# Redesigning a minibinder for a phosphoribosyltransferase domain-containing protein

The target is a phosphoribosyltransferase domain-containing protein from unclassified Elusimicrobiota.

Target sequence: MFRDRADAGERLARGLNRYAGRADAAVLAVPRGGLPVAEIVARELNLPLDVVLTKKIGHPEDPESAMGAVSLTGVAMRPPSGVPPGYIEAEIARLRAVLRKRDKMYRGGRPAVEIAGRTVILVDDGAATGMTLLSAVELLRQDGVRRVVIAVPVASRAALEALKERCDEFVCLGEAGDLMSVSDSYRDFAQVTDEQAVSILRAARS

Starting binder: MIYEEEEYENGSRYVIGRSEDGTEYEMYFIDPNGDVLIRYINRSPDDERSDEEIEEELRELAEELAEEAR

This is the structural model for those sequences.
């Protein structure tokens, strides 16, 4: 379907043309794979580009079972049971140390794009379960974002159902079949490195 | 859901749905090559667009996509 993430970004931007040039909108990418898509969207729409930096908070006995998510400025939690009282606080501190390093890596000391009171177009290269995007929406709303638009080239049915009622707008260019992965929608889906993602963001903000 | 649908001469098609209370919209567009755009809108209480404005924006998007499919 898509040649690569840039091709997907070009097609995705066409579904978002109503946001072109809006002073109250910005494009935020889920790193790393979202950056090549979001770069094209931001360029085509003439909007600022930045990243959303979050980490999931895993259950101590089952790290794959996320209990919530954290950003530098917010925490989104589902009430846990059976978790020691100090675990959550310690884990948030640990994860924020990781997020501070990623913030320096991506932004190089430059401040984040202002998003309070604005529309954020949240972009990834696809949505498998939708959980990363759901957590990001909640954290963005805690940061005062007025509207969240989720835009992905492809989403599983499960992700589409999870996301469509949890954001202000949802846009995609295809639904992946039950047995298909996000990568099946791309001819070229090479892993995006930190260096590549950082380079994309810094070039867009220079 | 209240649905509107249209088919263009080149074989492109759209469906636009609106909930009865006007708080939710959905759009499905498909061109003759099988390329798709899917869009959902959940209106917040402070969304200043009228029902007519949202529907017209979706129709204009469908027209643009149909023209590009040639």
């Amino acid at each position: 379907m898509f040649r690569d993430r840039a091709d997907a970004g070009e097609r995705l931007a066409r579904g978002l043309n109503r946001y072109a040039g809006r002073a109250d909108a910005a494009v935020l990418a889920v790193p790393r794979g979202g950056l090549p898509v979001a770069e094209i969207v931001a360029r085509e729409l003439n909007l600022p580009l930045d990243v959303v930096l979050t980490k999931k908070i895993g259950h101590p006995e089952d790290p794959e079972s996320a209990m919530g998510a954290v950003s530098l400025t917010g925490v989104a939690m589902r009430p846990p049971s059976g978790v020691p009282p100090g675990y959550i606080e310690a884990e948030i501190a640990r994860l924020r140390a990781v997020l501070r390093k990623r913030d320096k890596m991506y932004r190089g000391g430059r401040p984040a794009v202002e998003i309070a009171g604005r529309t954020v177009i949240l972009v990834d290269d696809g949505a498998a379960t939708g959980m990363t995007l759901l957590s990001a929406v909640e954290l963005l709303r805690q940061d005062g974002v007025r509207r969240v638009v989720i835009a992905v080239p492809v989403a599983s049915r499960a992700a589409l159902e999870a996301l469509k009622e949890r954001c202000d707008e949802f846009v995609c260019l295809g639904e992946a079949g039950d047995l298909m992965s996000v990568s099946d929608s791309y001819r070229d889906f090479a892993q995006v490195t930190d260096e590549q993602a950082v380079s994309i963001l810094r070039a867009a903000r220079s | 859901m209240i649905y509107e649908e249209e088919e263009y001469e080149n074989g492109s098609r759209y469906v636009i749905g609106r909930s009865e209370d006007g708080t939710e919209y959905e759009m499905y567009f498909i061109d003759p090559n099988g390329d798709v755009l899917i869009r959902y809108i959940n209106r917040s209480p402070d969304d200043e667009r009228s029902d007519e404005e949202i529907e017209e924006e979706l129709r204009e998007l469908a027209e643009e996509l149909a023209e590009e499919a040639r």

All structures and binding outcomes here are computed predictions, not measurements.

## N42H+R49N+E68P

Is the N42H+R49N+E68P version a better binder than the starting design?

No, it is predicted to be poorer. On binder strand 4, H42 loses asparagine's hydrogen bonds to the backbone of target K164, C167 and D168. The loop replacement R49N gives up a salt bridge to target E169, and E68P gives up one to target R14 while putting proline in a helix. The binder also shifts, and no single replacement can be blamed. The start remains the working design.

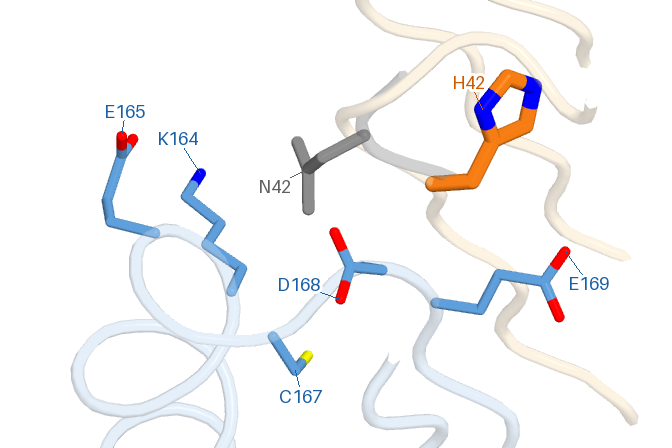
N42H beside target K164, E165 and C167 to E169, with the old side chain gray, the new one orange and target residues blue. These views use one predicted model apiece and draw its polar contacts as dashes; the text goes by what most predictions agree on, which may be fewer bonds.

## Y8F

Would Y8F make a stronger or weaker binder?

Neither; predicted binding is comparable. Position 8, on binder strand 1, makes no lasting target contact with or without its hydroxyl. Tyrosine stays.

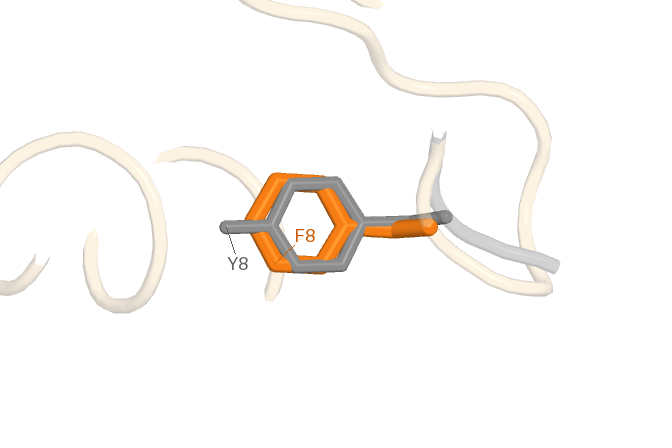
Y8F, with no target residue near enough to draw.

## D35L+I38V+R49D

Does D35L+I38V+R49D hurt or help binding?

It hurts predicted binding. On binder strand 4, L35 trades a salt bridge with target R11 for contact with target E175, while V38 keeps the backbone hydrogen bond to target C172 but loses the packing there. These losses may outweigh the new salt bridge from binder D49 to target R18. None is kept.

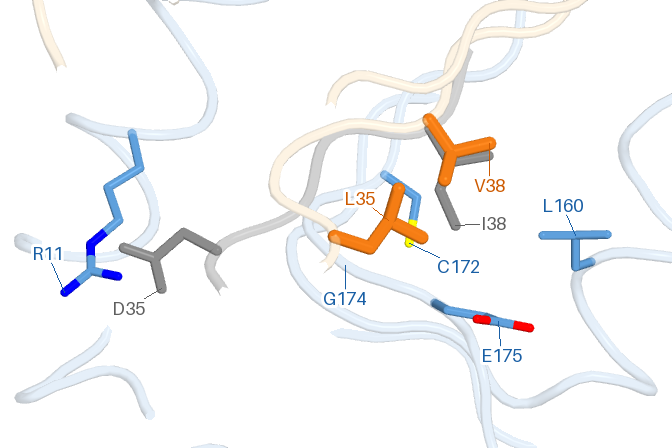
I38V and D35L with target R11, L160, C172, G174 and E175.

## E64R

What does E64R do to binding?

It enhances predicted binding. Glutamate at this spot on the binder's helix only grazes target N17, whereas arginine rests against it, probably thanks to its longer reach. E64R joins the working design.

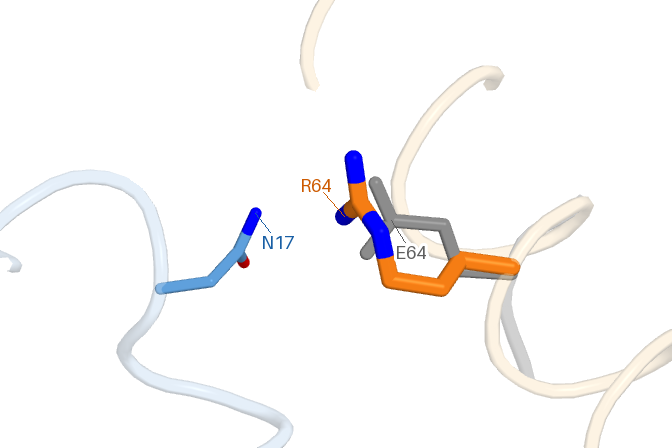
E64R beside target N17.

## R39D+Y40R+E57D

Is R39D+Y40R+E57D an improvement on the working design?

No, it is modelled as a poorer binder. On strand 4, R39D turns a salt bridge with target E169 into a meeting of negative charges. Y40R loses packing against target L160 and F170 and brings a positive charge near target K164. Either could contribute, while helix residue D57 preserves the binder's salt bridge to target R18. The set is dropped.

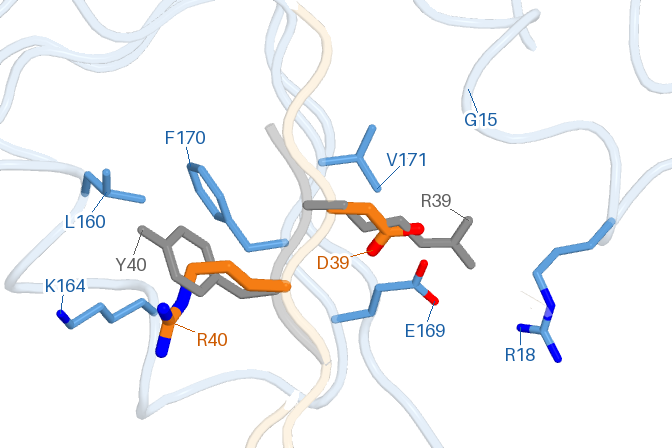
Y40R and R39D with target residues including L160, K164, E169 and F170.

## V36Y

With V36Y, would you call the binder stronger or weaker?

Much weaker, by prediction. On binder strand 4, valine only brushes target C172 and L173, and tyrosine only brushes L173 and G174. These contacts do not explain so large a loss. Valine stays.

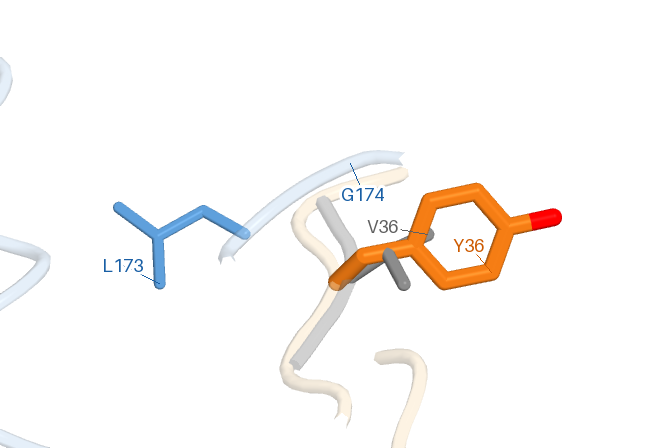
V36Y near target L173 and G174.

## I41V

Does I41V help or hurt?

It is predicted to hurt. Both side chains lie against target E169 from binder strand 4, so the contacts show no clear cause, though the smaller valine may fit less snugly. Isoleucine is retained.

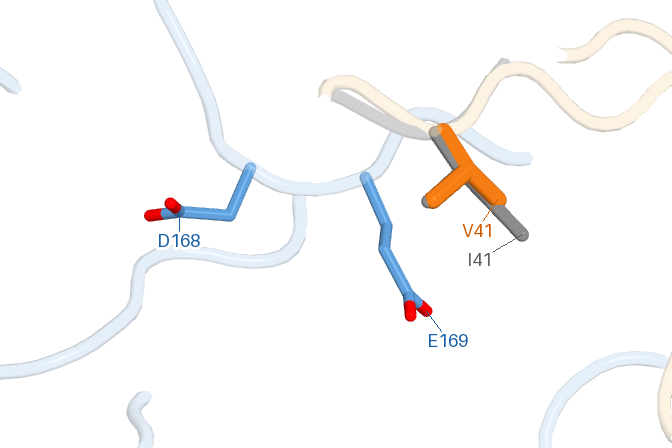
I41V beside target D168 and E169.

## Y40N+I41T+R49S

How would you sum up the effect of Y40N+I41T+R49S?

Predicted binding is greatly reduced. Binder N40 keeps the backbone hydrogen bond to target F170 but loses the ring's packing against L160, K164 and F170. Binder T41 merely skims the target, and S49 has no stable contact. Lost packing along strand 4 is a likely cause, and the working design stands.

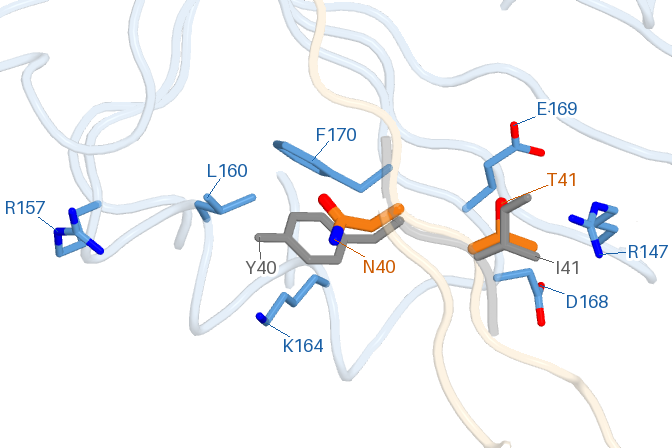
Y40N and I41T with target residues including L160, K164, E169 and F170.

## Y40L+S44E+E57W

Does the Y40L+S44E+E57W version bind better than the working design?

No, it is predicted to be far poorer. The replacements remove the binder's Y40 ring, change a loop serine near target R147 and take away the acid that pairs with target R18. This design cannot be placed reliably on the target, so its new contacts are unknown. It is set aside.

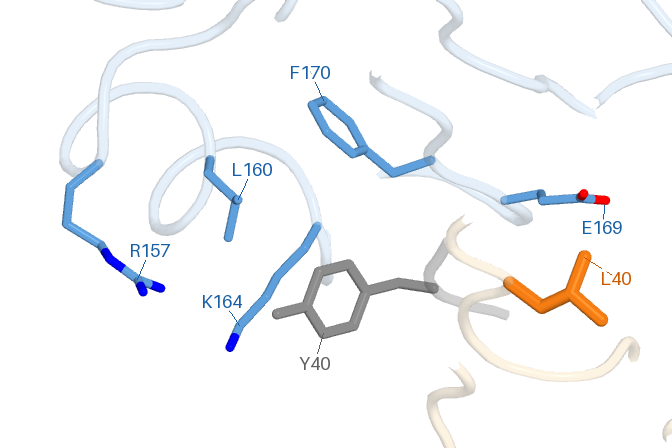
Y40L, laid onto the working design's pose, with target R157, L160, K164, E169 and F170.

## E24K

If E24K were made, would binding be stronger or weaker?

Stronger, in the prediction. On binder strand 3, glutamate sits near the likewise negative target E165. Lysine forms a salt bridge with it, apparently turning repulsion into attraction. E24K joins E64R in the working design.

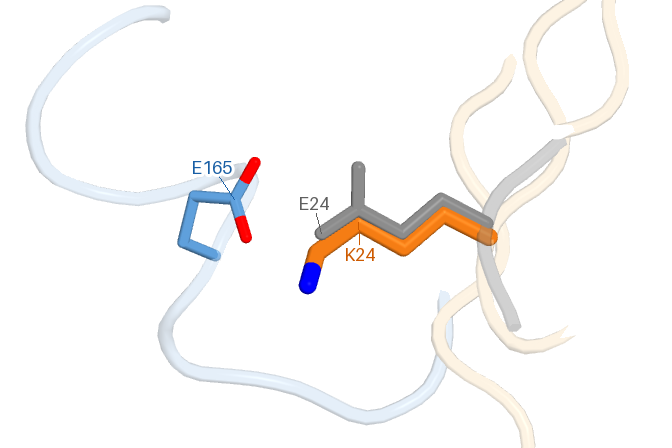
E24K beside target E165.

## I38W

Is I38W a help or a hindrance?

It hinders predicted binding. Tryptophan keeps both the backbone bond and the packing with target C172, but binder Y40 leaves target L160 and F170 and contacts E165 instead. The bulky ring may crowd Y40 off its hydrophobic patch. I38W is not kept.

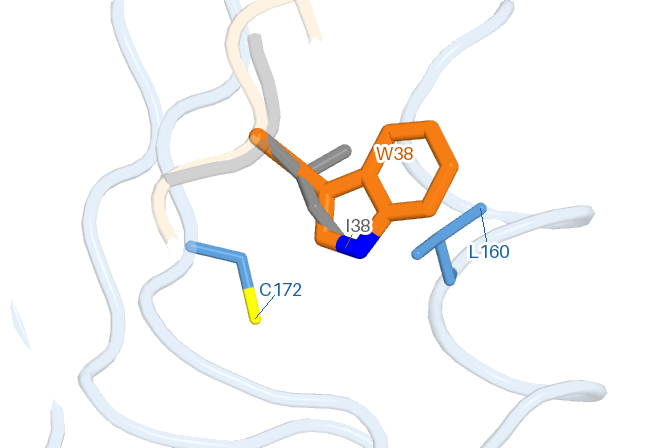
I38W with target L160 and C172.

## Y8F+K24E+Y25F

What is the consequence of Y8F+K24E+Y25F?

Computed binding is reduced. Neither binder phenylalanine, on strands 1 and 3, touches the target consistently, while K24E puts a like charge back beside target E165. That reversal is the likely cause, given the results for E24K and Y8F alone, although Y25F is not tested separately. The working design keeps K24.

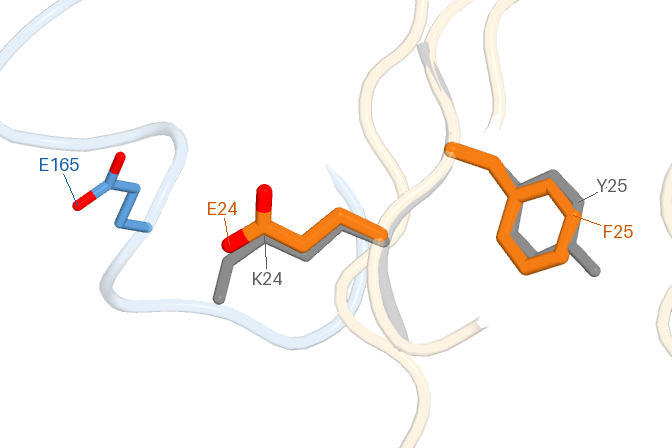
K24E and Y25F with target E165.

## Y40R+R49Q+E68R

Could you check whether Y40R+R49Q+E68R makes a better binder?

It is predicted to make a much poorer one. Binder R40 loses tyrosine's packing and sits near positive target K164, while binder R68 swaps a salt bridge with target R14 for a like-charge contact. The salt bridge from binder D46 to target R146 also disappears. A hydrogen bond from binder Q49 to target R18 seems too little compensation, and all three replacements are discarded.

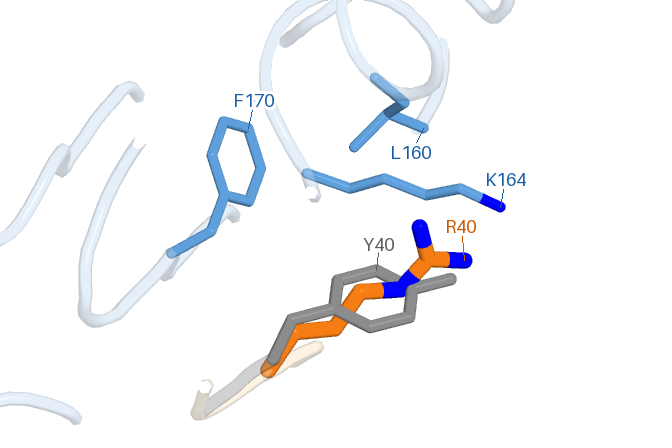
Y40R with target L160, K164 and F170.

## I38M+R39K+E63A

Would I38M+R39K+E63A strengthen or weaken binding?

It is expected to strengthen it. Flexible binder M38 keeps its hold on target C172 and also reaches L160 and G174. Binder K39 retains the salt bridge to target E169, hydrogen-bonds to the backbone of G15 and no longer puts a like charge near R18. On the binder's helix, A63 has no lasting contact, like the glutamate before it, while L65 gains packing against target R14. Credit cannot be divided, and all three enter the working design.

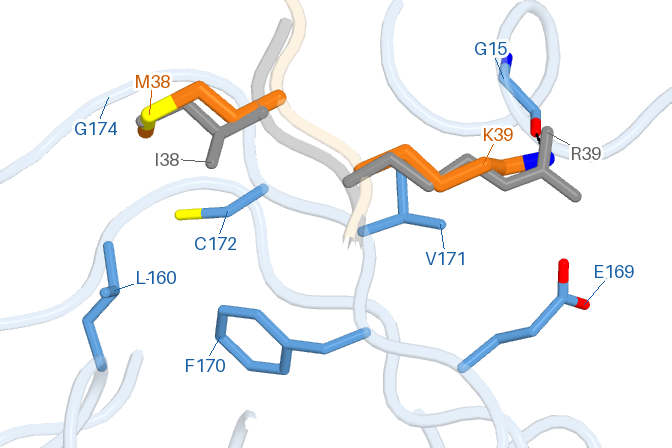
R39K and I38M with target residues including G15, L160, E169, C172 and G174.

## D51P

Does D51P hurt or help?

Neither, according to the prediction. This binder helix position makes no persistent target contact as either residue. The salt bridge between binder D46 and target R146 is lost without evident cost. Aspartate stays.

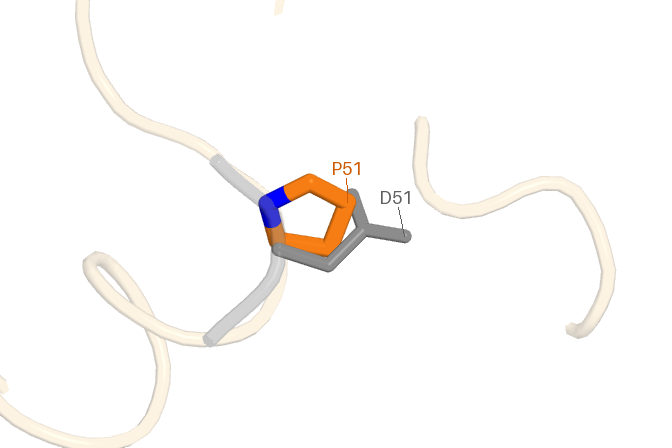
D51P, with no target residue close enough to show.

## V36T+I41V+R70N

How does V36T+I41V+R70N affect binding?

Predicted binding is essentially unaltered. Binder T36 gains a hydrogen bond to the backbone of target L173, and binder N42 gains contact with target E165. Binder V41 still meets target E169, and terminal position 70 remains without a stable contact. The gains may offset the cost seen with I41V alone. The working design is unchanged.

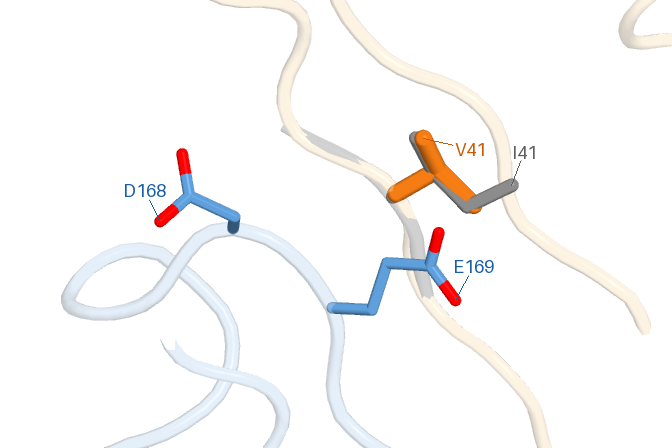
I41V with target D168 and E169.

## What this target wants

The best design overall carries E24K+I38M+R39K+E63A+E64R. It is predicted to bind far better than the start, with a confidently modelled interface.

Its sequence: MIYEEEEYENGSRYVIGRSEDGTKYEMYFIDPNGDVLMKYINRSPDDERSDEEIEEELRELAARLAEEAR

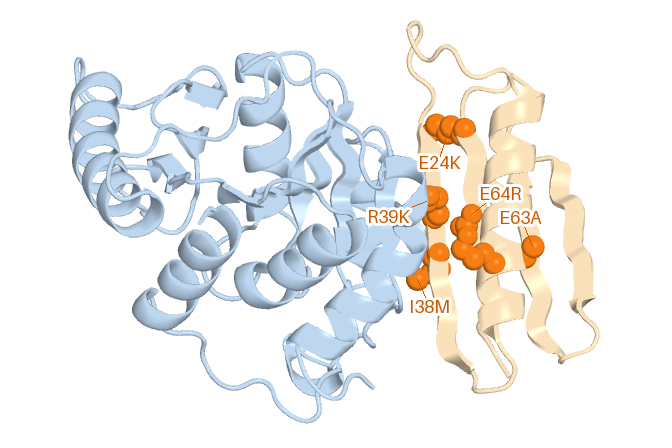
The final complex, with the target pale blue, the binder pale orange and side chains that differ from the start as orange spheres.

The predictions favor a binder whose strand 4 pairs with the target's backbone, joining binder positions 38, 40 and 42 to target C172, F170 and D168. Along that strand they favor a flexible hydrophobic side chain at 38, a positive charge at 39, tyrosine at 40, isoleucine at 41 and hydrogen-bonding asparagine at 42. Support for M38 and for the choices at 39, 40 and 42 comes only from combined replacements.

Around the strand, the predictions favor complementary charges, most clearly binder K24 opposite target E165. Binder acids D35, D47, E57 and E68 meet target R11, R147, R18 and R14, respectively, and the long binder R64 reaches target N17.

They disfavor large aromatics at binder positions 36 and 38, valine at 41 on its own, and combinations that remove the Y40 ring or turn salt bridges into like-charge pairs.